The target was a tRNA-binding protein from Bacteroidota. Its binding site combined a largely hydrophobic helical surface near the N-terminus with a neighbouring group of strands and loops.

Target sequence: MILDNLFKSFRDLDIRVGTVIDAEFLKKAIKPSYKLKIDFGIIGVLKSSAQITKLYDAEKLVGTQVIAVVNFPKKQVANVMSECLVLGIVNDDEVILLRPDFEVKNGLKIS

Starting minibinder: GPSEAEVRDIALDLLRELAKKEPDFDEKEFEAFAAAFRKAMKKGSIGLADRPDPDDSLEERVEFMFVAMGVFYKLVWPRLQ

Structure prediction before any mutation:
């Protein structure tokens, strides 16, 4: 049922490393956001929206690695279909991205 | 619509009811988790970079909160024990 799916979302998260291959401002979003395309290796390229415009420039994001939940149900956010949820340290309206200390293979499972 | 704190509390109540069905449920442990999660939302912690809008449906906002609670449970909660 719906409640059973919620509990699975709580317990069965799939968290992986990916590389940002495209980032652009998401103009129609209520909160300032980037539309990201992220390469997760064998999983494929997934799109995401991320509210990270305060600390990060879009062009400097390309080529950097991020950590994301990749088994979240797809959700329309403005004009992007968000397919994964990027992790960060969230403090009010500031988001500081989580990244591996060294470059790792795209798609590596964290959890 | 409801505030983020109200959506959080709705999601925590739903999580409690679902967790009670598990044979290893411990009420004191759940209350400690809920308190830690509430504190983390106020003071900052590992979370999701894309938070829903207040205009999103309650169902969507609760679903998002379950993912946020799951991230906290896997990555933060074990370090707080």

In the starting complex, the binder's three helices met a patch that included target L3, L6, F7 and F10. A short binder strand, S45 to L48, paired with the target backbone at G88 and V90, and the following loop reached target S49 and Q51. All structures and binding outcomes described here were computed, not measured. Each step mutated the best design so far, called the reference, beginning with the starting minibinder.

## Step 1: K74D

K74D was judged neutral for predicted binding. The lysine, in the binder's third helix, had rested against target L13, whereas the shorter aspartate only grazed target L13 and I15. Since both the lost packing and the reversed charge were tolerated, the position appeared to contribute little. The reference was unchanged.

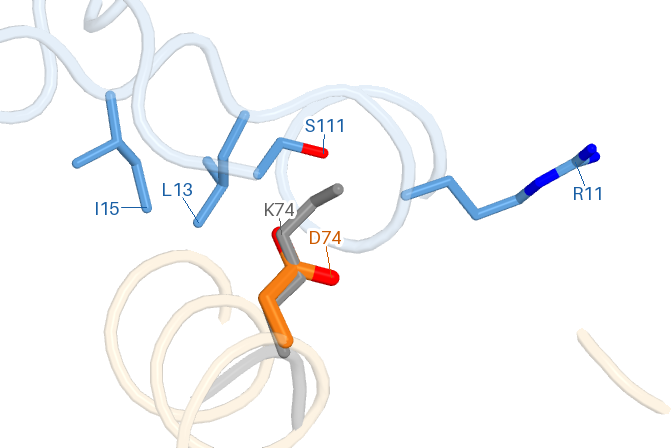
K74D near target R11, L13, I15 and S111, with the old side chain in gray, the new one in orange and target residues in blue. Only one of the repeated predictions is pictured each time, with dashes for its possible hydrogen bonds; the description keeps to bonds found in a majority of the models.

## Step 2: V62F

With V62F, predicted binding worsened. The valine, also in the third helix, had just brushed target L6. The phenylalanine found no consistent partner on the target, and binder F33 lost its contact with target F10. The ring may have disturbed the binder's own packing, and it was not kept.

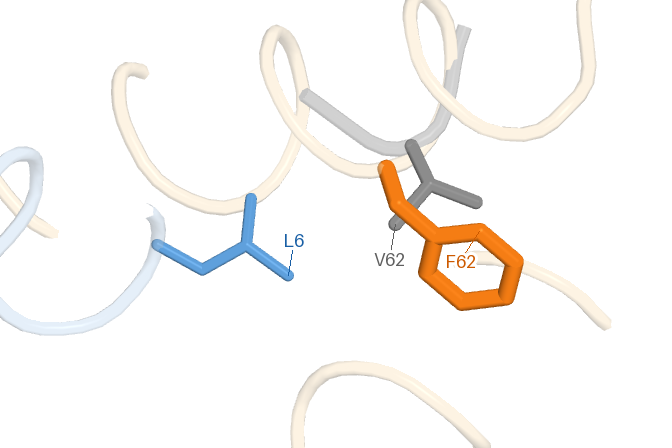
V62F beside target L6.

## Step 3: L48F

The binder's strand was altered by L48F, and its modelled grip loosened. The leucine had lain against target L85, and the phenylalanine reached both target L85 and L87. In the following loop, however, binder D53 left target I30. Extra bulk beside the paired backbones may have been hard to accommodate, so leucine stayed.

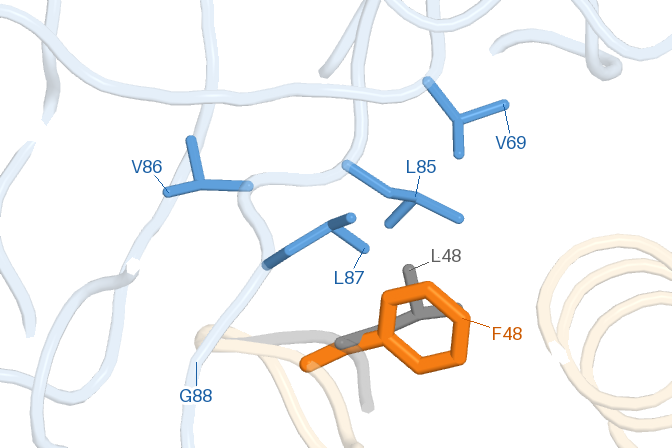
L48F with target V69, L85, V86, L87 and G88.

## Step 4: F64Y

F64Y strengthened predicted binding. In the third helix, the phenylalanine had made only glancing contact with target L85, while the tyrosine settled against both target F72 and L85. Tyrosine keeps the aromatic ring and adds a hydroxyl, but no new hydrogen bond appeared, so closer packing was the likelier explanation. This variant became the reference.

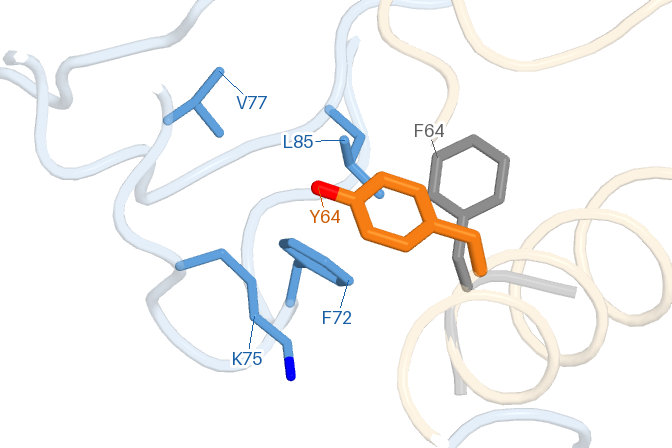
F64Y among target F72, K75, V77 and L85.

## Step 5: L15Y/D53E

Variant L15Y/D53E showed a loss in predicted affinity. In the first helix, Y15 touched target F7 and F10 as the leucine had, and in the loop, E53 still met target I30. Elsewhere, binder L14 gained target L3, but binder F33 and V71 lost target F10 and L13, respectively. The larger residues may have shifted the fit, although neither could be blamed individually. Both were dropped.

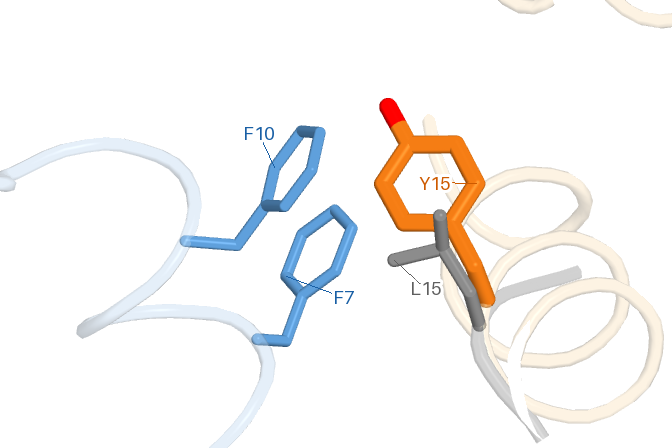
L15Y beside target F7 and F10.

## Step 6: Y73S

Y73S counted as a winner for predicted binding. Despite its small size, the serine still touched target F10 from the third helix. Binder L14 gained target L3 and binder K74 gained target I15, while several contacts lapsed, including that of binder Y64 with target F72. Removing the ring may have let the helices settle differently, though this exchange of contacts did not clearly explain the gain. The reference now carried F64Y/Y73S.

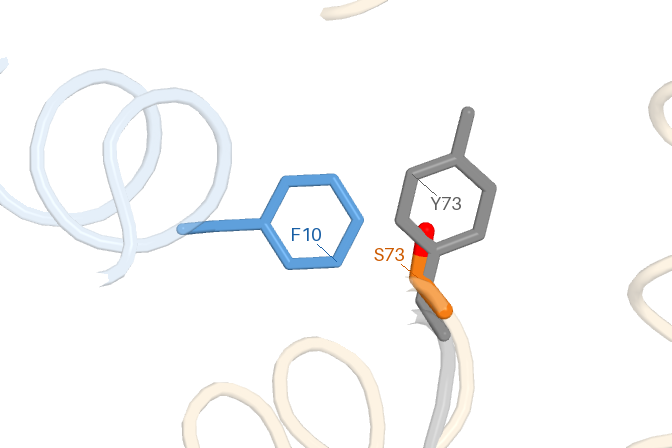
Y73S beside target F10.

## Step 7: S45G

When S45G was introduced, computed binding worsened. The backbone hydrogen bond from this strand position to target V90 survived. Some helical contacts returned, while binder K74 and L75 both left target I15. Glycine makes a backbone more flexible and generally suits strands poorly, which may have mattered even with the bond intact. Serine was retained.

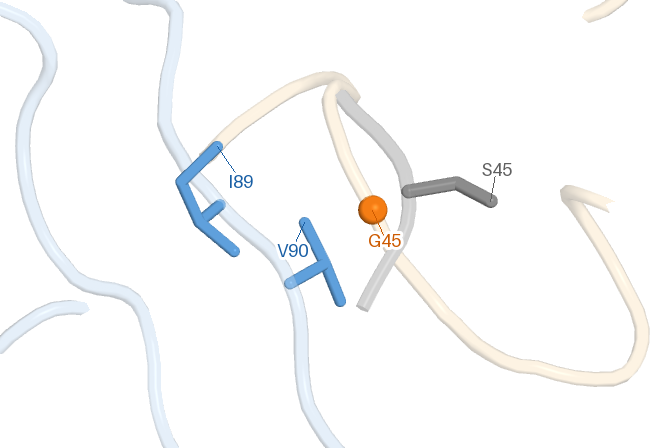
S45G alongside target I89 and V90.

## Step 8: L15R

The first helix was altered by L15R, and the predicted grip became much weaker. The leucine had nestled against target F7 and F10, but the arginine held no stable target contact. Binder L18 lost target L3, binder E22 lost its packing with target F7, and binder E17 came near the like-charged target D4. The aromatic patch probably could not accommodate a charged group, forcing the helix to shift. The mutation was rejected.

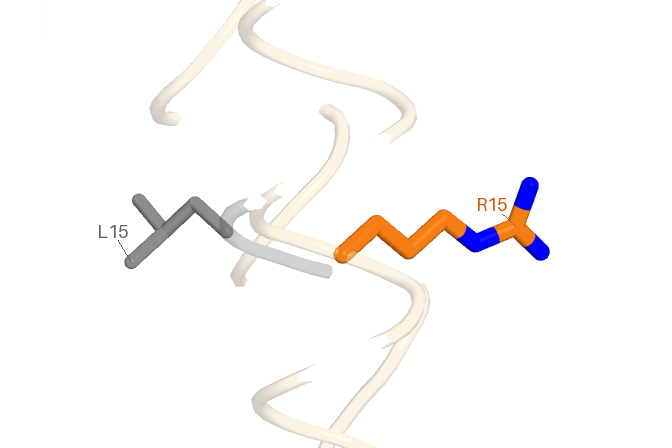
L15R, with the old binder laid onto the new pose and no target residue close enough to be drawn.

## Step 9: D50N

D50N weakened predicted binding. The aspartate, in the loop after the binder's strand, had hydrogen-bonded to target S49 and Q51. Asparagine kept a bond to target Q51 and bonded to the backbone of target S49, while neighbouring binder A49 lost its packing with target A50. Replacing an acceptor oxygen with a donor group may have altered the local geometry. The reference kept its aspartate.

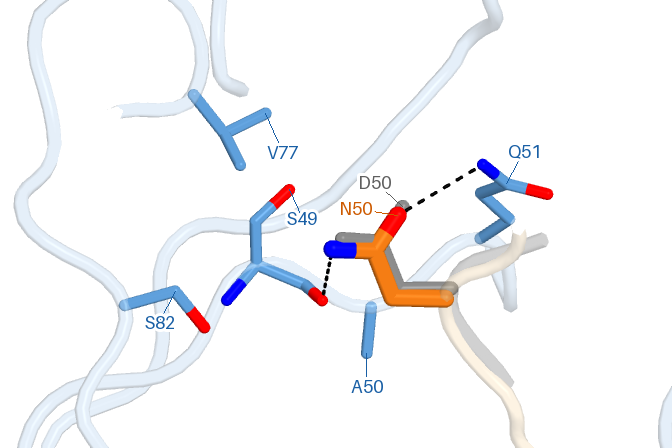
D50N with target S49, A50, Q51, V77 and S82.

## Step 10: L18A

Variant L18A gave a loss in computed affinity. Alanine still touched target L3 and F7 from the first helix, but a methyl group covers much less hydrophobic surface than a leucine. That probably outweighed the new contacts of binder E59 and E63 with target M1, and the mutation was not adopted.

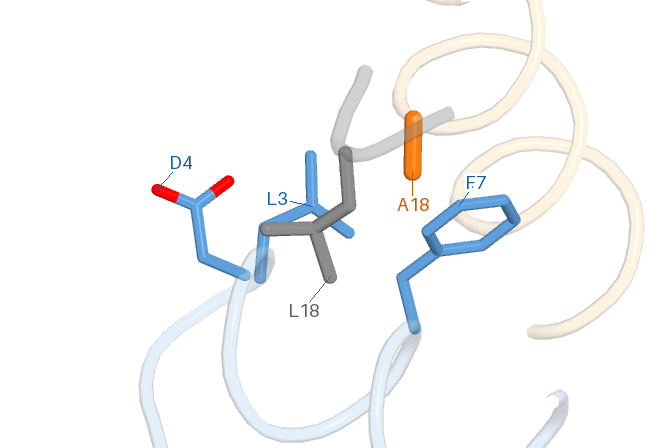
L18A near target L3, D4 and F7.

## Step 11: R51P/K74R

R51P/K74R was a loser for predicted binding. In the loop, R51 had made a backbone hydrogen bond to target Q51 and leaned on target V90, whereas proline scarcely reached target Q51. At binder position 74, arginine kept contact with target L13 and bonded to target S111 and the backbone of target R11. Proline, which is rigid and lacks a backbone NH, was a plausible cause, but it was not tested alone. The pair was discarded.

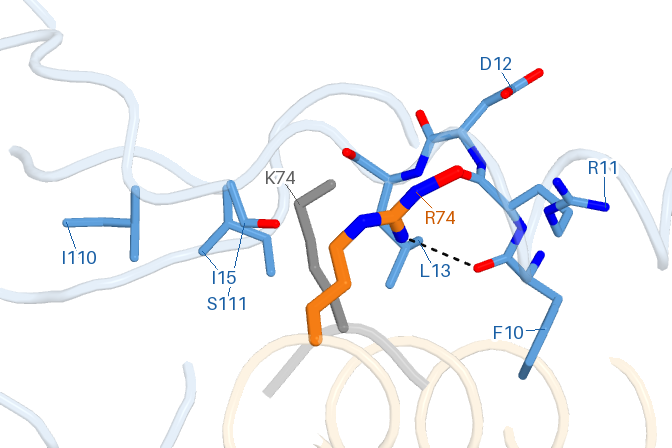
K74R with target F10, R11, D12, L13, I15 and S111.

## Step 12: L48F

When L48F was tried again, now on the F64Y/Y73S reference, predicted binding worsened sharply. The ring once more added target L87 to the existing contact with target L85, and several helical contacts returned. These gains did not explain the result, but two losses in different backgrounds suggested that phenylalanine fitted this strand position poorly. Leucine again stayed.

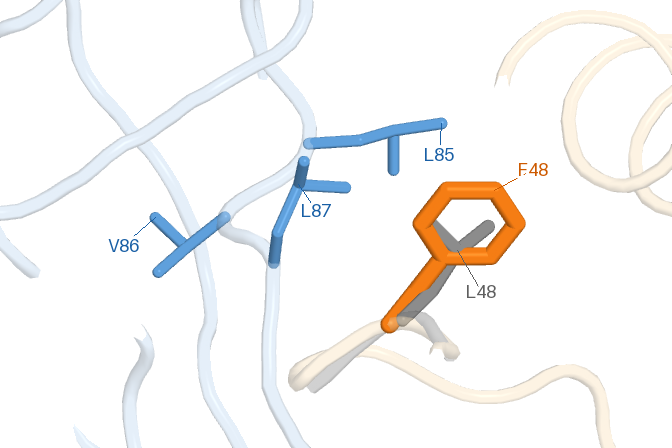
L48F against target L85, V86 and L87.

## Step 13: E63Q

The third helix was altered by E63Q, which loosened the modelled grip. Glutamine preserved the glutamate's contact with target L6, reached target F72 and hydrogen-bonded to target S9. Meanwhile, binder L14 lost target L3 and binder A49 lost target A50. The local contacts offered no clear reason for the decline, and showed that an added hydrogen bond need not help. The reference was unchanged.

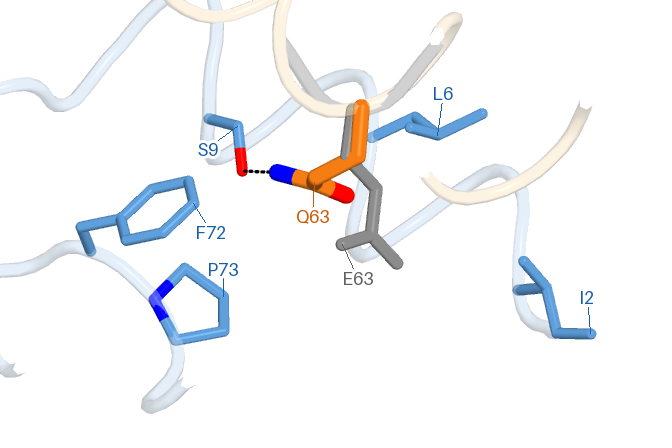
E63Q among target I2, L6, S9, F72 and P73.

## Step 14: V67A/K74R

V67A/K74R strengthened predicted binding. In the third helix, V67 had touched target V69, F72 and L85, while alanine touched only target F72. Binder R74 hydrogen-bonded to target S111 and to the backbones of target R11 and L13. Binder Y64 left target K75 and L85, and binder P52 gained a backbone hydrogen bond to target K31. Either relief of crowding or the new bonds could have helped, and this step could not separate them. Both mutations entered the reference.

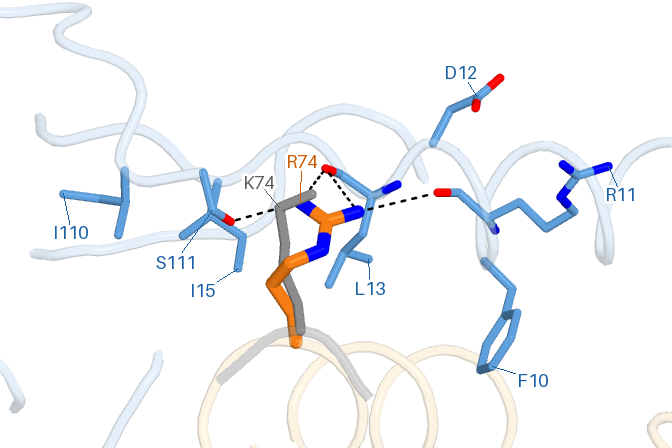
K74R with target F10, R11, D12, L13, I15 and S111.

## Step 15: L15Y/L18A

Variant L15Y/L18A showed a loss in predicted affinity. Both first-helix positions kept their partners, Y15 meeting target F7 and F10, and A18 meeting target L3 and F7. Because L18A alone had been unfavourable in step 10, it could have accounted for this result, leaving the tyrosine's effect uncertain. Enlarging one residue did not make up for shrinking the other, and both leucines were retained.

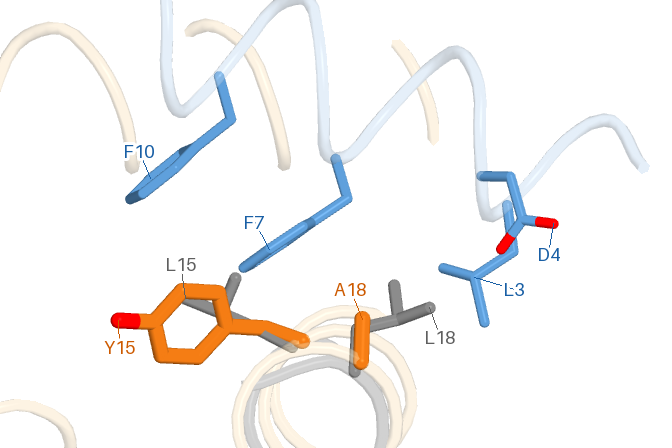
L15Y/L18A with target L3, D4, F7 and F10.

## Step 16: D50Q

D50Q proved neutral for predicted binding. The loop residue gave up its hydrogen bonds to target S49 and Q51, but the longer glutamine bonded to target S82 and lay against target S49, V77 and L85. A negative charge was therefore apparently not essential. Unlike the asparagine of step 9, glutamine may have reached far enough to find compensating partners. The reference stayed as it was.

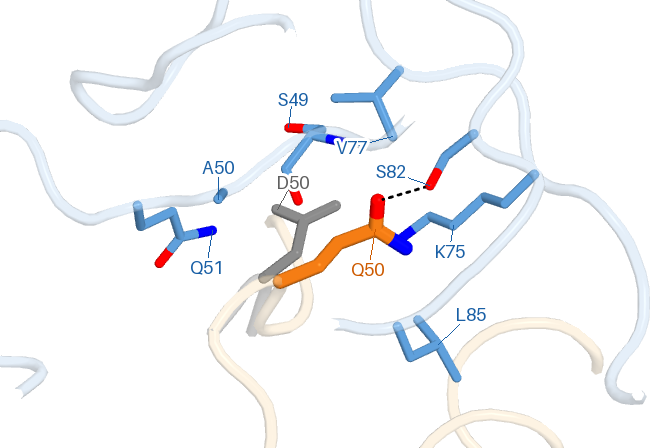
D50Q with target S49, A50, Q51, K75, V77, S82 and L85.

## Step 17: R74K

With the reversion R74K, computed binding held about level. Lysine lost the arginine's hydrogen bonds but lay against target L13, I15 and S111. This variant kept V67A without its companion mutation, so the gain in step 14 could be assigned mainly to the alanine. It also agreed with the tolerance seen in step 1. Arginine remained in the reference.

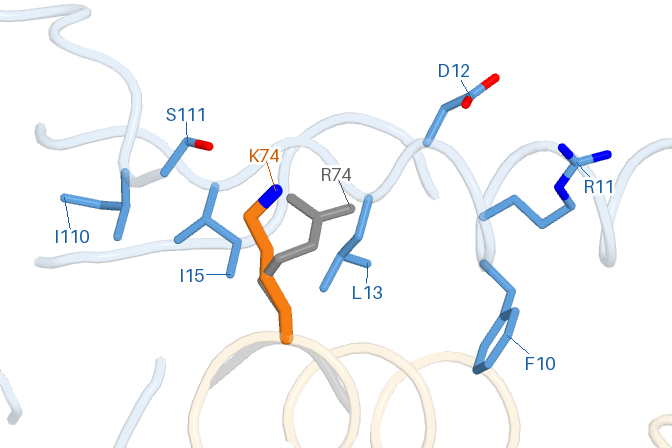
R74K with target F10, R11, D12, L13, I15 and S111.

## Step 18: A67L

The binder was altered by A67L, and its predicted grip loosened greatly. Leucine touched target F72 just as alanine had, gaining no new partner, and binder A49 lost target A50. With alanine favoured over both valine and leucine, this position seemed to have little room, and a larger side chain probably held the third helix away from the target. Alanine was kept.

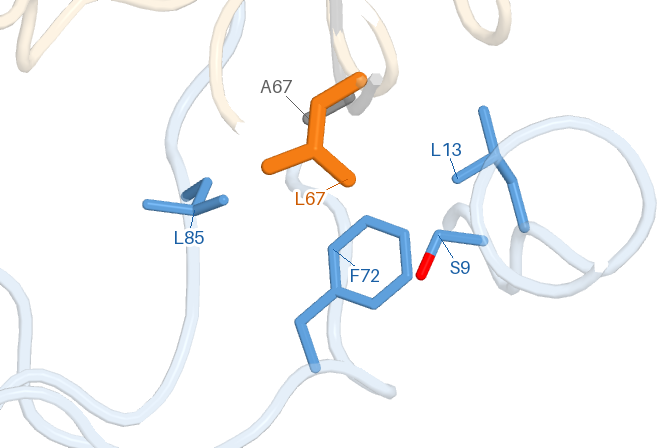
A67L among target S9, L13, F72 and L85.

## Step 19: F66L

F66L greatly weakened predicted binding. The phenylalanine had spanned target L6 and F72, whereas leucine reached only target L6. Binder M69 and S73 also left target F10, and binder P52 lost its bond to target K31. These widespread changes suggested that the ring helped to seat the whole third helix. The mutation was rejected.

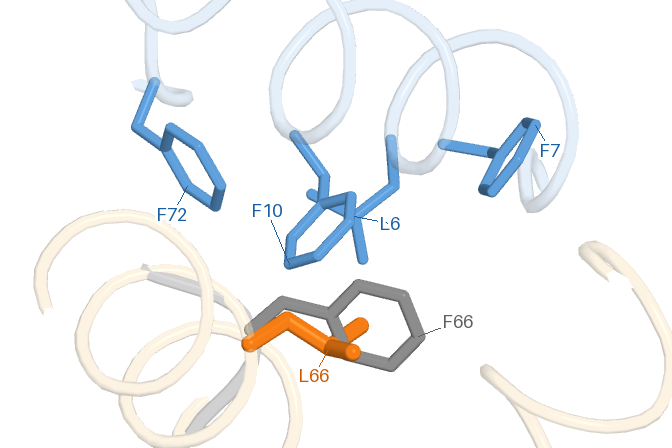
F66L among target L6, F7, F10 and F72.

## The final design

The best design was the reference from step 14, carrying F64Y/V67A/Y73S/K74R, all in the third helix. Its predicted binding was far better than that of the starting minibinder, and its interface was modelled with confidence.

Final sequence: GPSEAEVRDIALDLLRELAKKEPDFDEKEFEAFAAAFRKAMKKGSIGLADRPDPDDSLEERVEYMFAAMGVFSRLVWPRLQ

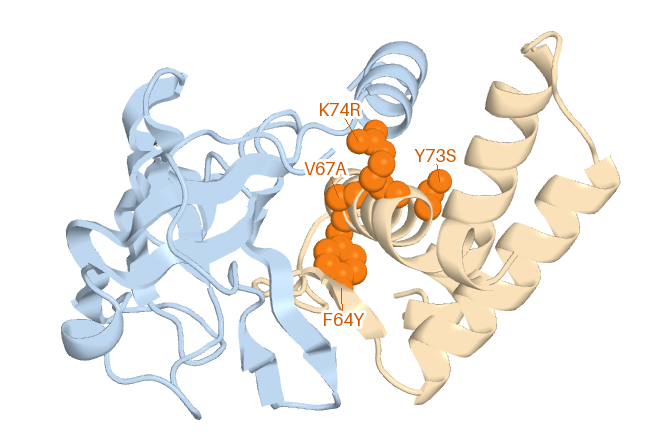
The final complex, with the target in pale blue, the binder in pale orange and the side chains that differ from the start as orange spheres.

## What the target favoured

The predictions favoured hydrophobic cover for target L3, L6, F7, F10 and F72. Binder L15 and L18 supplied it from the first helix, and the aromatic ring of binder F66 from the third. Nearby, smaller residues did better, with alanine at binder position 67 and serine at 73. Tyrosine was preferred to phenylalanine at binder position 64, although its early contacts did not persist.

The other part of the interface rested on backbone hydrogen bonds from binder S45, G47, A49 and R51 to target V90, G88, V86 and Q51. Here the predictions favoured keeping serine at binder position 45 and leucine at 48, with aspartate or glutamine at 50. Binder position 74 was permissive, accepting lysine, arginine or aspartate in the backgrounds tested.

The changes to avoid in the binder, by the same predictions, were arginine at 15, trimming the side chains at 18 or 66, and added bulk at 48, 62 or 67. Glycine at 45, asparagine at 50 and glutamine at 63 were also disfavoured, and proline at 51 remained suspect. Throughout, a side chain's fit to the available space appeared to matter more than how many target residues it touched.